The target is a response regulator receiver domain-containing protein from Desulfacinum.

Target sequence: MRWIYVVDDSPLFVNRVREVVDEFPDAALLGMSNNLKDAWMEIREWKPDIVVVDLQLGEESGLVLLHRIKKELPDMRVIMTTGSLFPQYRKQCLQAGADGFVSKGGDPAQELVQALRACMKG

Starting nanobody, numbered sequentially along the chain: QVQLQESGGGLVQAGGSLRLSCAASGSISNVNSTTWYRQAPGKQREWVATMYRRGLKIYASSVEGRFTLSRDNAKNTVYLQMNSLKPEDTAVYYCNLLADKRLYWGQGTQVTVSS

A model of the two together, with the target as the first chain:
């Protein structure tokens, strides 16, 4: 069983993640939060296998959480998501250590399936 | 060991209301979430709503605006208030608790909505 934690302030996107995760018989949502403080506390406590993190969480940046995870929990996989159309964000996230990147534009479900499959191969 | 008991189901006319309860007992620690599912005869189990530990709530689009989650921490109970019920809401409703990376299921409670 691979445990997935979601950090996003959009209920619509969280529902999409739940739908995608339900297609994986060996994966389940462990929890979710809509802010960095709660996310960091629960991620450290529950130790999910994969974290799906929105790049923009209101006034906060998901890159802060990515950096904390890679510093303190380096075996944990991180998929970054964004609603932004700027292609440089993919390069920025991957250079910061993200294990995957999903654009919320177009068909984010298909992109999320591919990113999850890549993280589960490890 | 954790045990779950659903209650509050029954027969109601369309437009009516019911409140389901999911009461947890036993050695309860590190609760991640409580989820309601439903299953109508001959159909696959359908996700309805989830409450996460810090009170964040998400709902299936088919029930949003009509169903409301709430919690009484002193009683270890999560409630599903179901308003404006429709015949298509007829199903057995199951409560699911995720705690310490373990899934616990209740036995289900029948909800029947007549036209």

All structures and effects on binding described here come from computational prediction, not from laboratory measurement.

## Step 1: R53Y and I58V

In the binder's CDR2, R53 forms a salt bridge with target E45 and lies against W46, while I58 grazes target V14, N15 and M32. With both substitutions, predicted binding is essentially unchanged, and the starting design remains the baseline. Y53 keeps the W46 contact, and V58 brushes P11 and M32. The salt bridge appears dispensable.

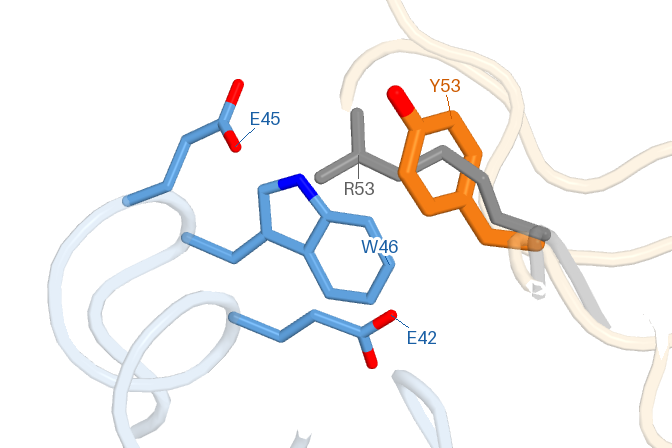
R53Y near target E42, E45 and W46, with the old side chain gray, the new one orange and target residues blue. Dashes in these pictures mark polar contacts in a single prediction; the discussion ignores those that don't recur across predictions.

## Step 2: N32R

Binder N32, in CDR1, rests against target L30 and W46. Predicted affinity falls sharply with arginine, and the baseline stands. The model cannot place this variant reliably, but a long, charged side chain may fit poorly between these hydrophobic residues.

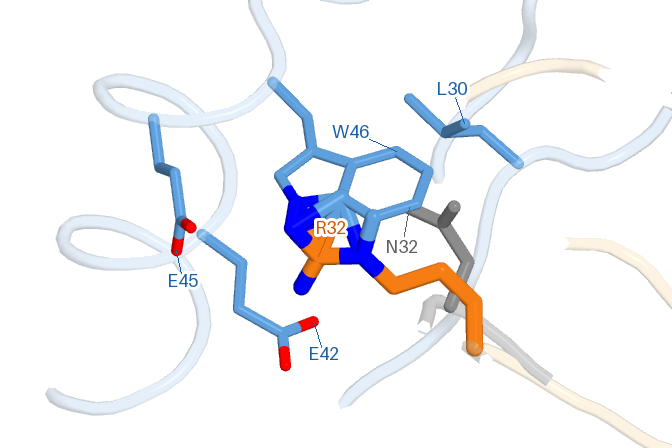
N32R with target L30, E42, E45 and W46.

## Step 3: R53K and I58L

These substitutions again replace the binder's E45 salt bridge partner and the isoleucine skimming target V14, N15 and M32. Predicted affinity holds about level, so neither is kept. K53 touches W46 without bridging to E45, and L58 settles against P11 and V14. Again, the contact with W46 seems sufficient at position 53.

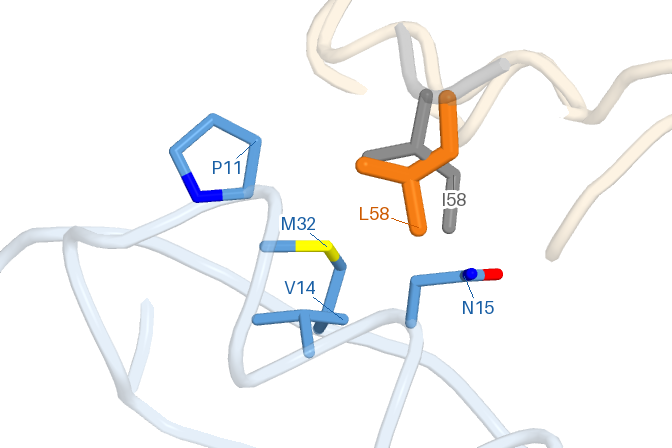
I58L with target P11, V14, N15 and M32.

## Step 4: N32W

Tryptophan replaces the binder asparagine beside target L30 and W46. The substitution is computed to be highly unfavorable and is dropped. No dependable binding geometry emerges. Hydrophobic neighbors might seem to invite an aromatic ring, but there may be too little room for one.

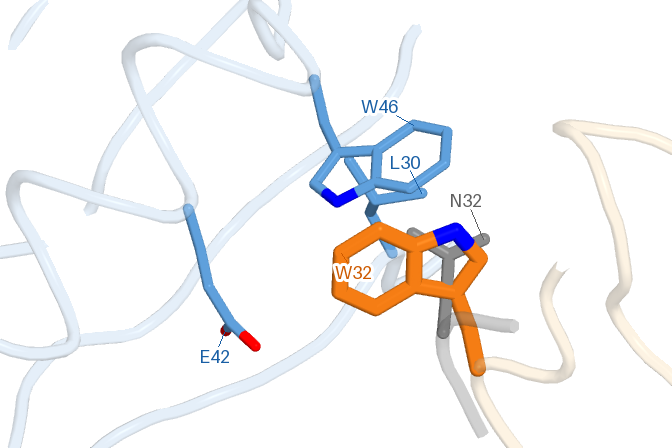
N32W with target L30, E42 and W46.

## Step 5: L56D and L103Q

Binder L56, in CDR2, contacts target M32 and S33, whereas L103, in CDR3, makes no lasting contact. Predicted affinity rises, and the pair enters the baseline. D56 stays against M32 and gains a hydrogen bond to target N34, while Q103 remains unengaged. The new bond is a plausible explanation, although neither substitution is tested alone.

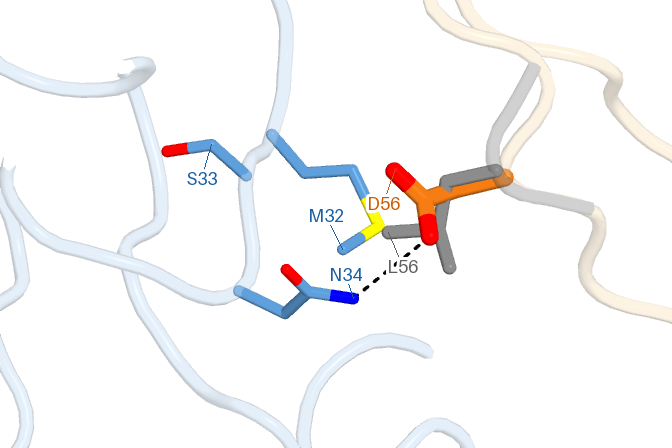
L56D with target M32, S33 and N34.

## Step 6: N32L

Binder N32, adjoining target L30 and W46, becomes the similarly sized but nonpolar leucine. The variant underperforms badly in silico and is discarded.

L32 touches the same residues, but contacts shift elsewhere. Binder N30 reaches W46, and binder Y37 and T50 hydrogen-bond to target R18, while D56 loses its bond to N34 and I58 loses its contact with P11. Asparagine's shape or polarity may help hold the binder in its preferred position.

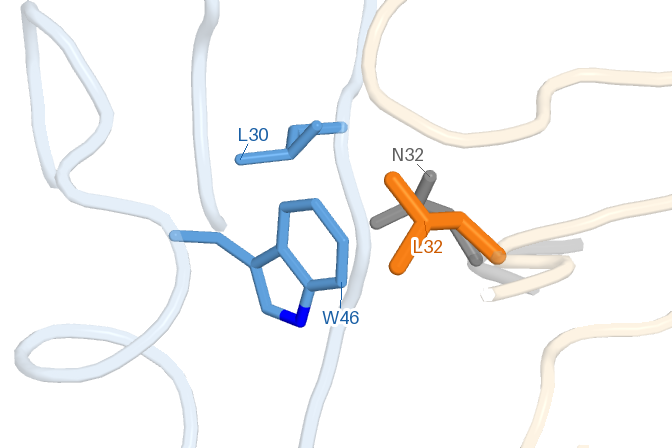
N32L with target L30 and W46.

## Step 7: I58Y and Y59T

In the current baseline, binder I58 sits against target P11 and V14, and Y59 only grazes N15. Predicted binding is reduced, so the pair is set aside.

Y58 adds contact with M32, and T59 makes a backbone hydrogen bond to N15. Binder T50 and Y52 gain bonds to target R18, but the D56 bond to N34 disappears. The new contacts apparently do not compensate for the rearrangement.

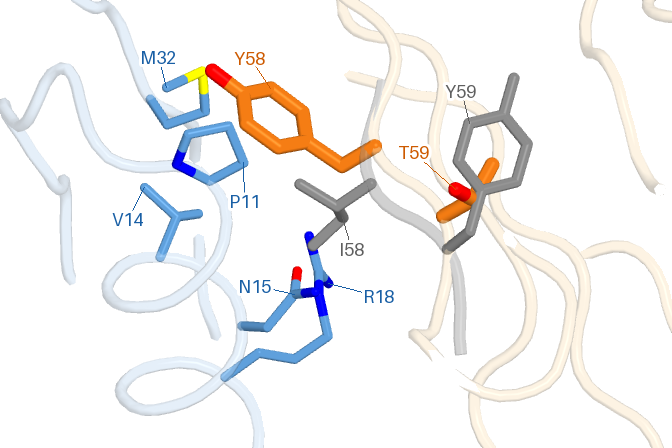
I58Y and Y59T with target P11, V14, N15, R18 and M32.

## Step 8: S33L

Binder S33, in CDR1, has no steady partner on the target. Leucine leaves predicted affinity about the same and is not adopted. It only skims target L29, L30 and G31, probably burying too little surface to matter.

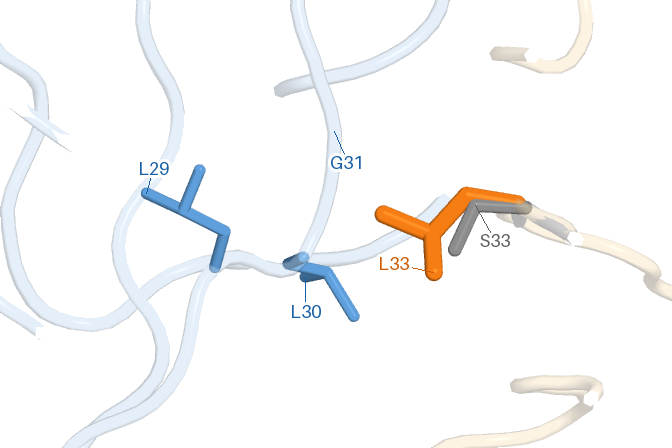
S33L with target L29, L30 and G31.

## Step 9: Y59R and L98Y

Binder Y59 lightly touches target N15, and L98, in CDR3, nestles against target W3 and L30. Together the substitutions are computed to be strongly unfavorable, and the baseline is retained. The predicted placement becomes uncertain. Tyrosine may crowd the site that leucine fills, but the arginine could also be responsible.

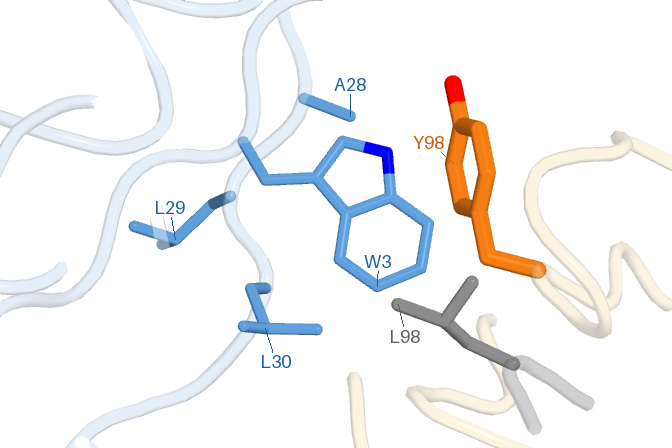
L98Y with target W3, A28, L29 and L30.

## Step 10: R54E

Binder R54, in CDR2, lies along target D38 and E42 and forms salt bridges with both. Reversing its charge makes predicted affinity fall steeply, so arginine stays. E54 puts a negative charge near E42, and a new bridge from binder R53 to E42 does not rescue the design. This acidic patch probably needs a positive partner at position 54.

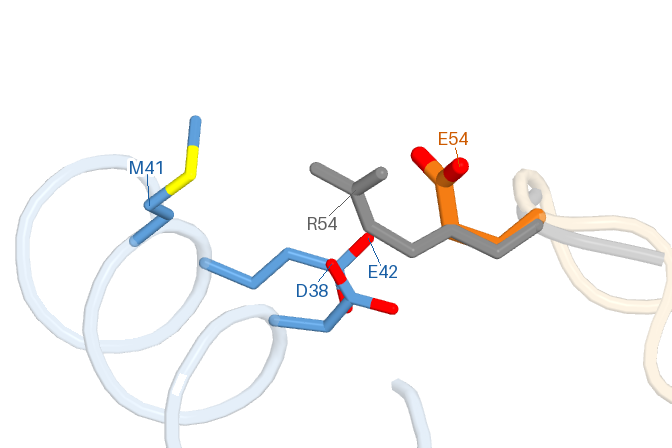
R54E with target D38, M41 and E42.

## Step 11: Y52A and I58V

Binder Y52, in CDR2, covers target G31 and M32, and I58 meets P11 and V14. Shrinking both greatly reduces predicted binding, and the variant is rejected. It has no well-defined bound position. Because I58V was tolerated alongside R53Y in step 1, the missing ring is the likelier cause.

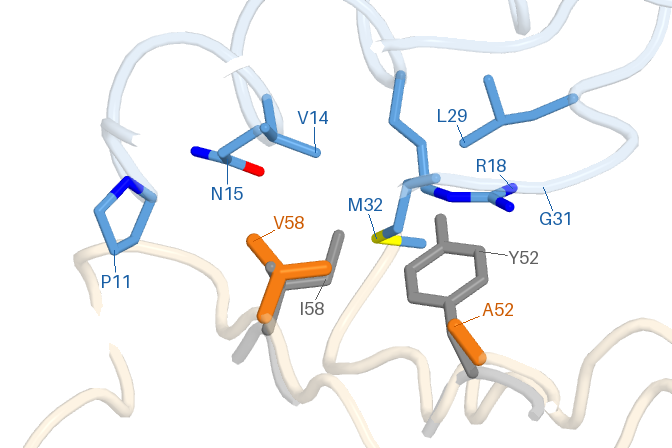
Y52A and I58V with target P11, V14, N15, R18, L29, G31 and M32.

## Step 12: Y52T

This time only binder Y52, over target G31 and M32, is replaced. Threonine underperforms by a wide margin in silico, leaving the baseline in place. The model again finds no convincing arrangement. Glycine has no side chain, so G31 probably offers a flat surface that a ring can cover and a short residue cannot.

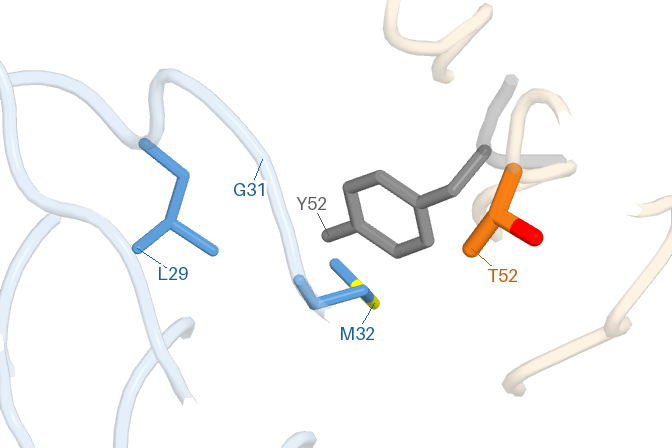
Y52T with target L29, G31 and M32.

## Step 13: N32V and I58F

Binder N32 contacts target L30 and W46, and I58 contacts P11 and V14. Predicted affinity falls markedly, and neither substitution is carried forward.

V32 keeps its neighbors, and F58 extends to N15 and M32. Binder N30 gains contact with target W46, and Y52 with L29, while R53 switches its bridge from E45 to E42. Binder W47 loses target N15, and D56 loses its bond to N34. Earlier results cast suspicion on both positions, so the loss cannot be assigned to one.

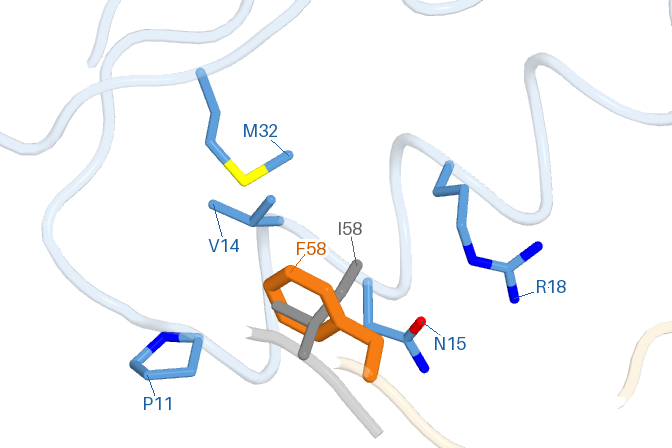
I58F with target P11, V14, N15, R18 and M32.

## Step 14: Y52W and R53F

Binder Y52 lies over target G31 and M32, while R53 bridges to E45 and touches W46. Predicted binding is improved, making this variant the baseline. W52 additionally reaches target L29, and F53 rests against W46 without the salt bridge. Broader nonpolar contact may explain the gain, though the two contributions cannot be separated.

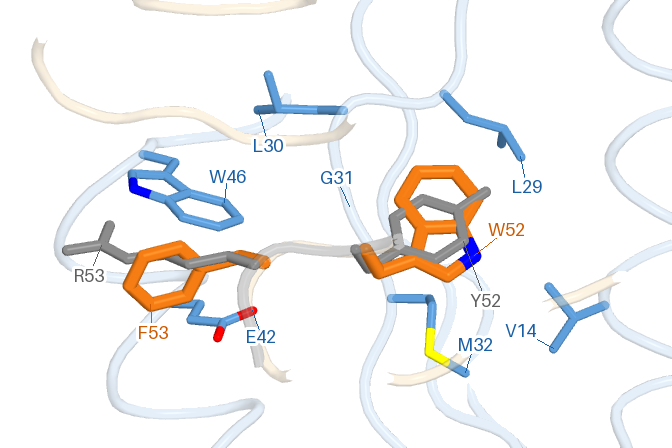
Y52W and R53F with target V14, L29, L30, G31, M32, E42 and W46.

## Step 15: F53I and R54T

Binder F53 contacts target W46, and R54 pairs with D38 and E42. The double substitution is computed to be very unfavorable and is not kept. I53 leaves W46 and merely brushes E42, T54 hydrogen-bonds to the backbone of target M32, and binder W52 gains contact with L30. These seem poor replacements for the salt bridges and the W46 contact.

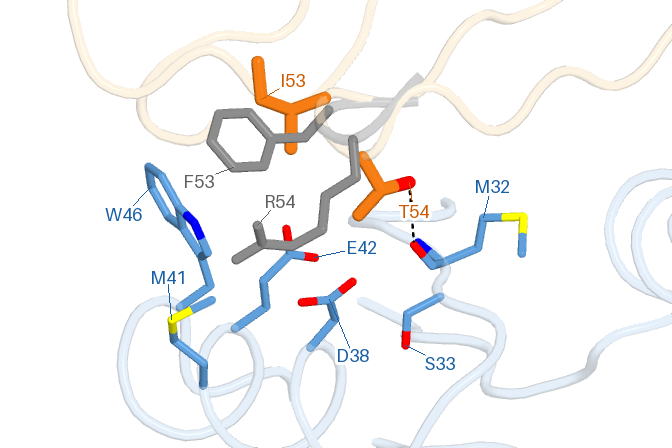
F53I and R54T with target M32, S33, D38, M41, E42 and W46.

## Step 16: R54M and L98I

Binder R54 bridges to target D38 and E42, and L98 touches W3 and L30. Predicted binding is severely reduced, so the baseline holds. M54 still lies along both acidic residues but cannot pair with their charges, and I98 keeps W3 but loses L30. The result fits a need for positive charge at position 54, although isoleucine's different branching may contribute.

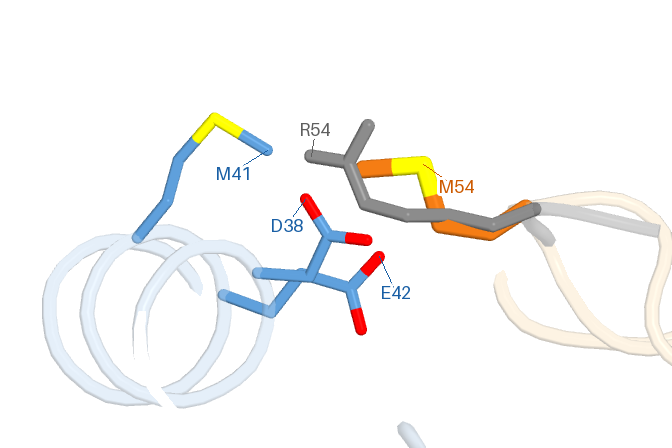
R54M with target D38, M41 and E42.

## Step 17: W52F

Binder W52 spans target L29, G31 and M32. Phenylalanine outperforms it in silico and is adopted. F52 keeps those contacts and adds V14. A compact ring with no polar group probably fits this hydrophobic surface more closely.

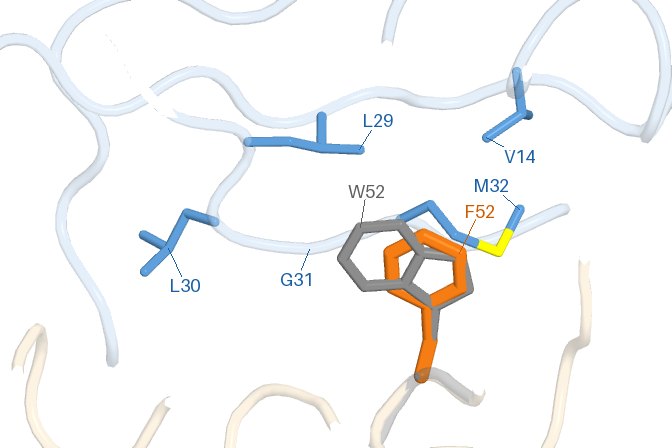
W52F with target V14, L29, L30, G31 and M32.

## What this target wants

The best design comes from step 17 and differs from the start by Y52F, R53F, L56D and L103Q. Its predicted binding is greatly improved, and its interface is modelled with confidence.

Final sequence: QVQLQESGGGLVQAGGSLRLSCAASGSISNVNSTTWYRQAPGKQREWVATMFFRGDKIYASSVEGRFTLSRDNAKNTVYLQMNSLKPEDTAVYYCNLLADKRQYWGQGTQVTVSS

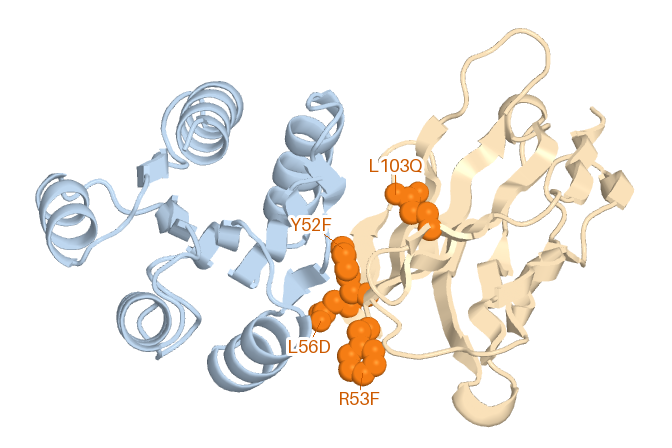
The final complex, with the target pale blue, the binder pale orange and side chains that differ from the start as orange spheres.

The predictions favor an interface built around CDR2. Binder position 52 needs an aromatic ring, preferably phenylalanine, over target V14, L29, G31 and M32. Position 53 tolerates several side chains that reach target W46, and position 54 favors arginine against D38 and E42. Aspartate at 56 offers a hydrogen bond to target N34, while an aliphatic residue at 58 suits P11 and V14.

Outside CDR2, the predictions favor keeping binder N32 beside target L30 and W46, and L98 against W3 and L30. Two binder residues are never varied but also contribute contacts: framework W47 meets target N15 and R18, and K101 lies against W3 and L30 while hydrogen-bonding to the backbone of target W46 and K47.

The computed results argue against small residues at 52, neutral or acidic residues at 54, and bulky or nonpolar replacements at 32. Aromatic rings at 58 and changes at 98 also accompany predicted losses, though only in combination with other substitutions.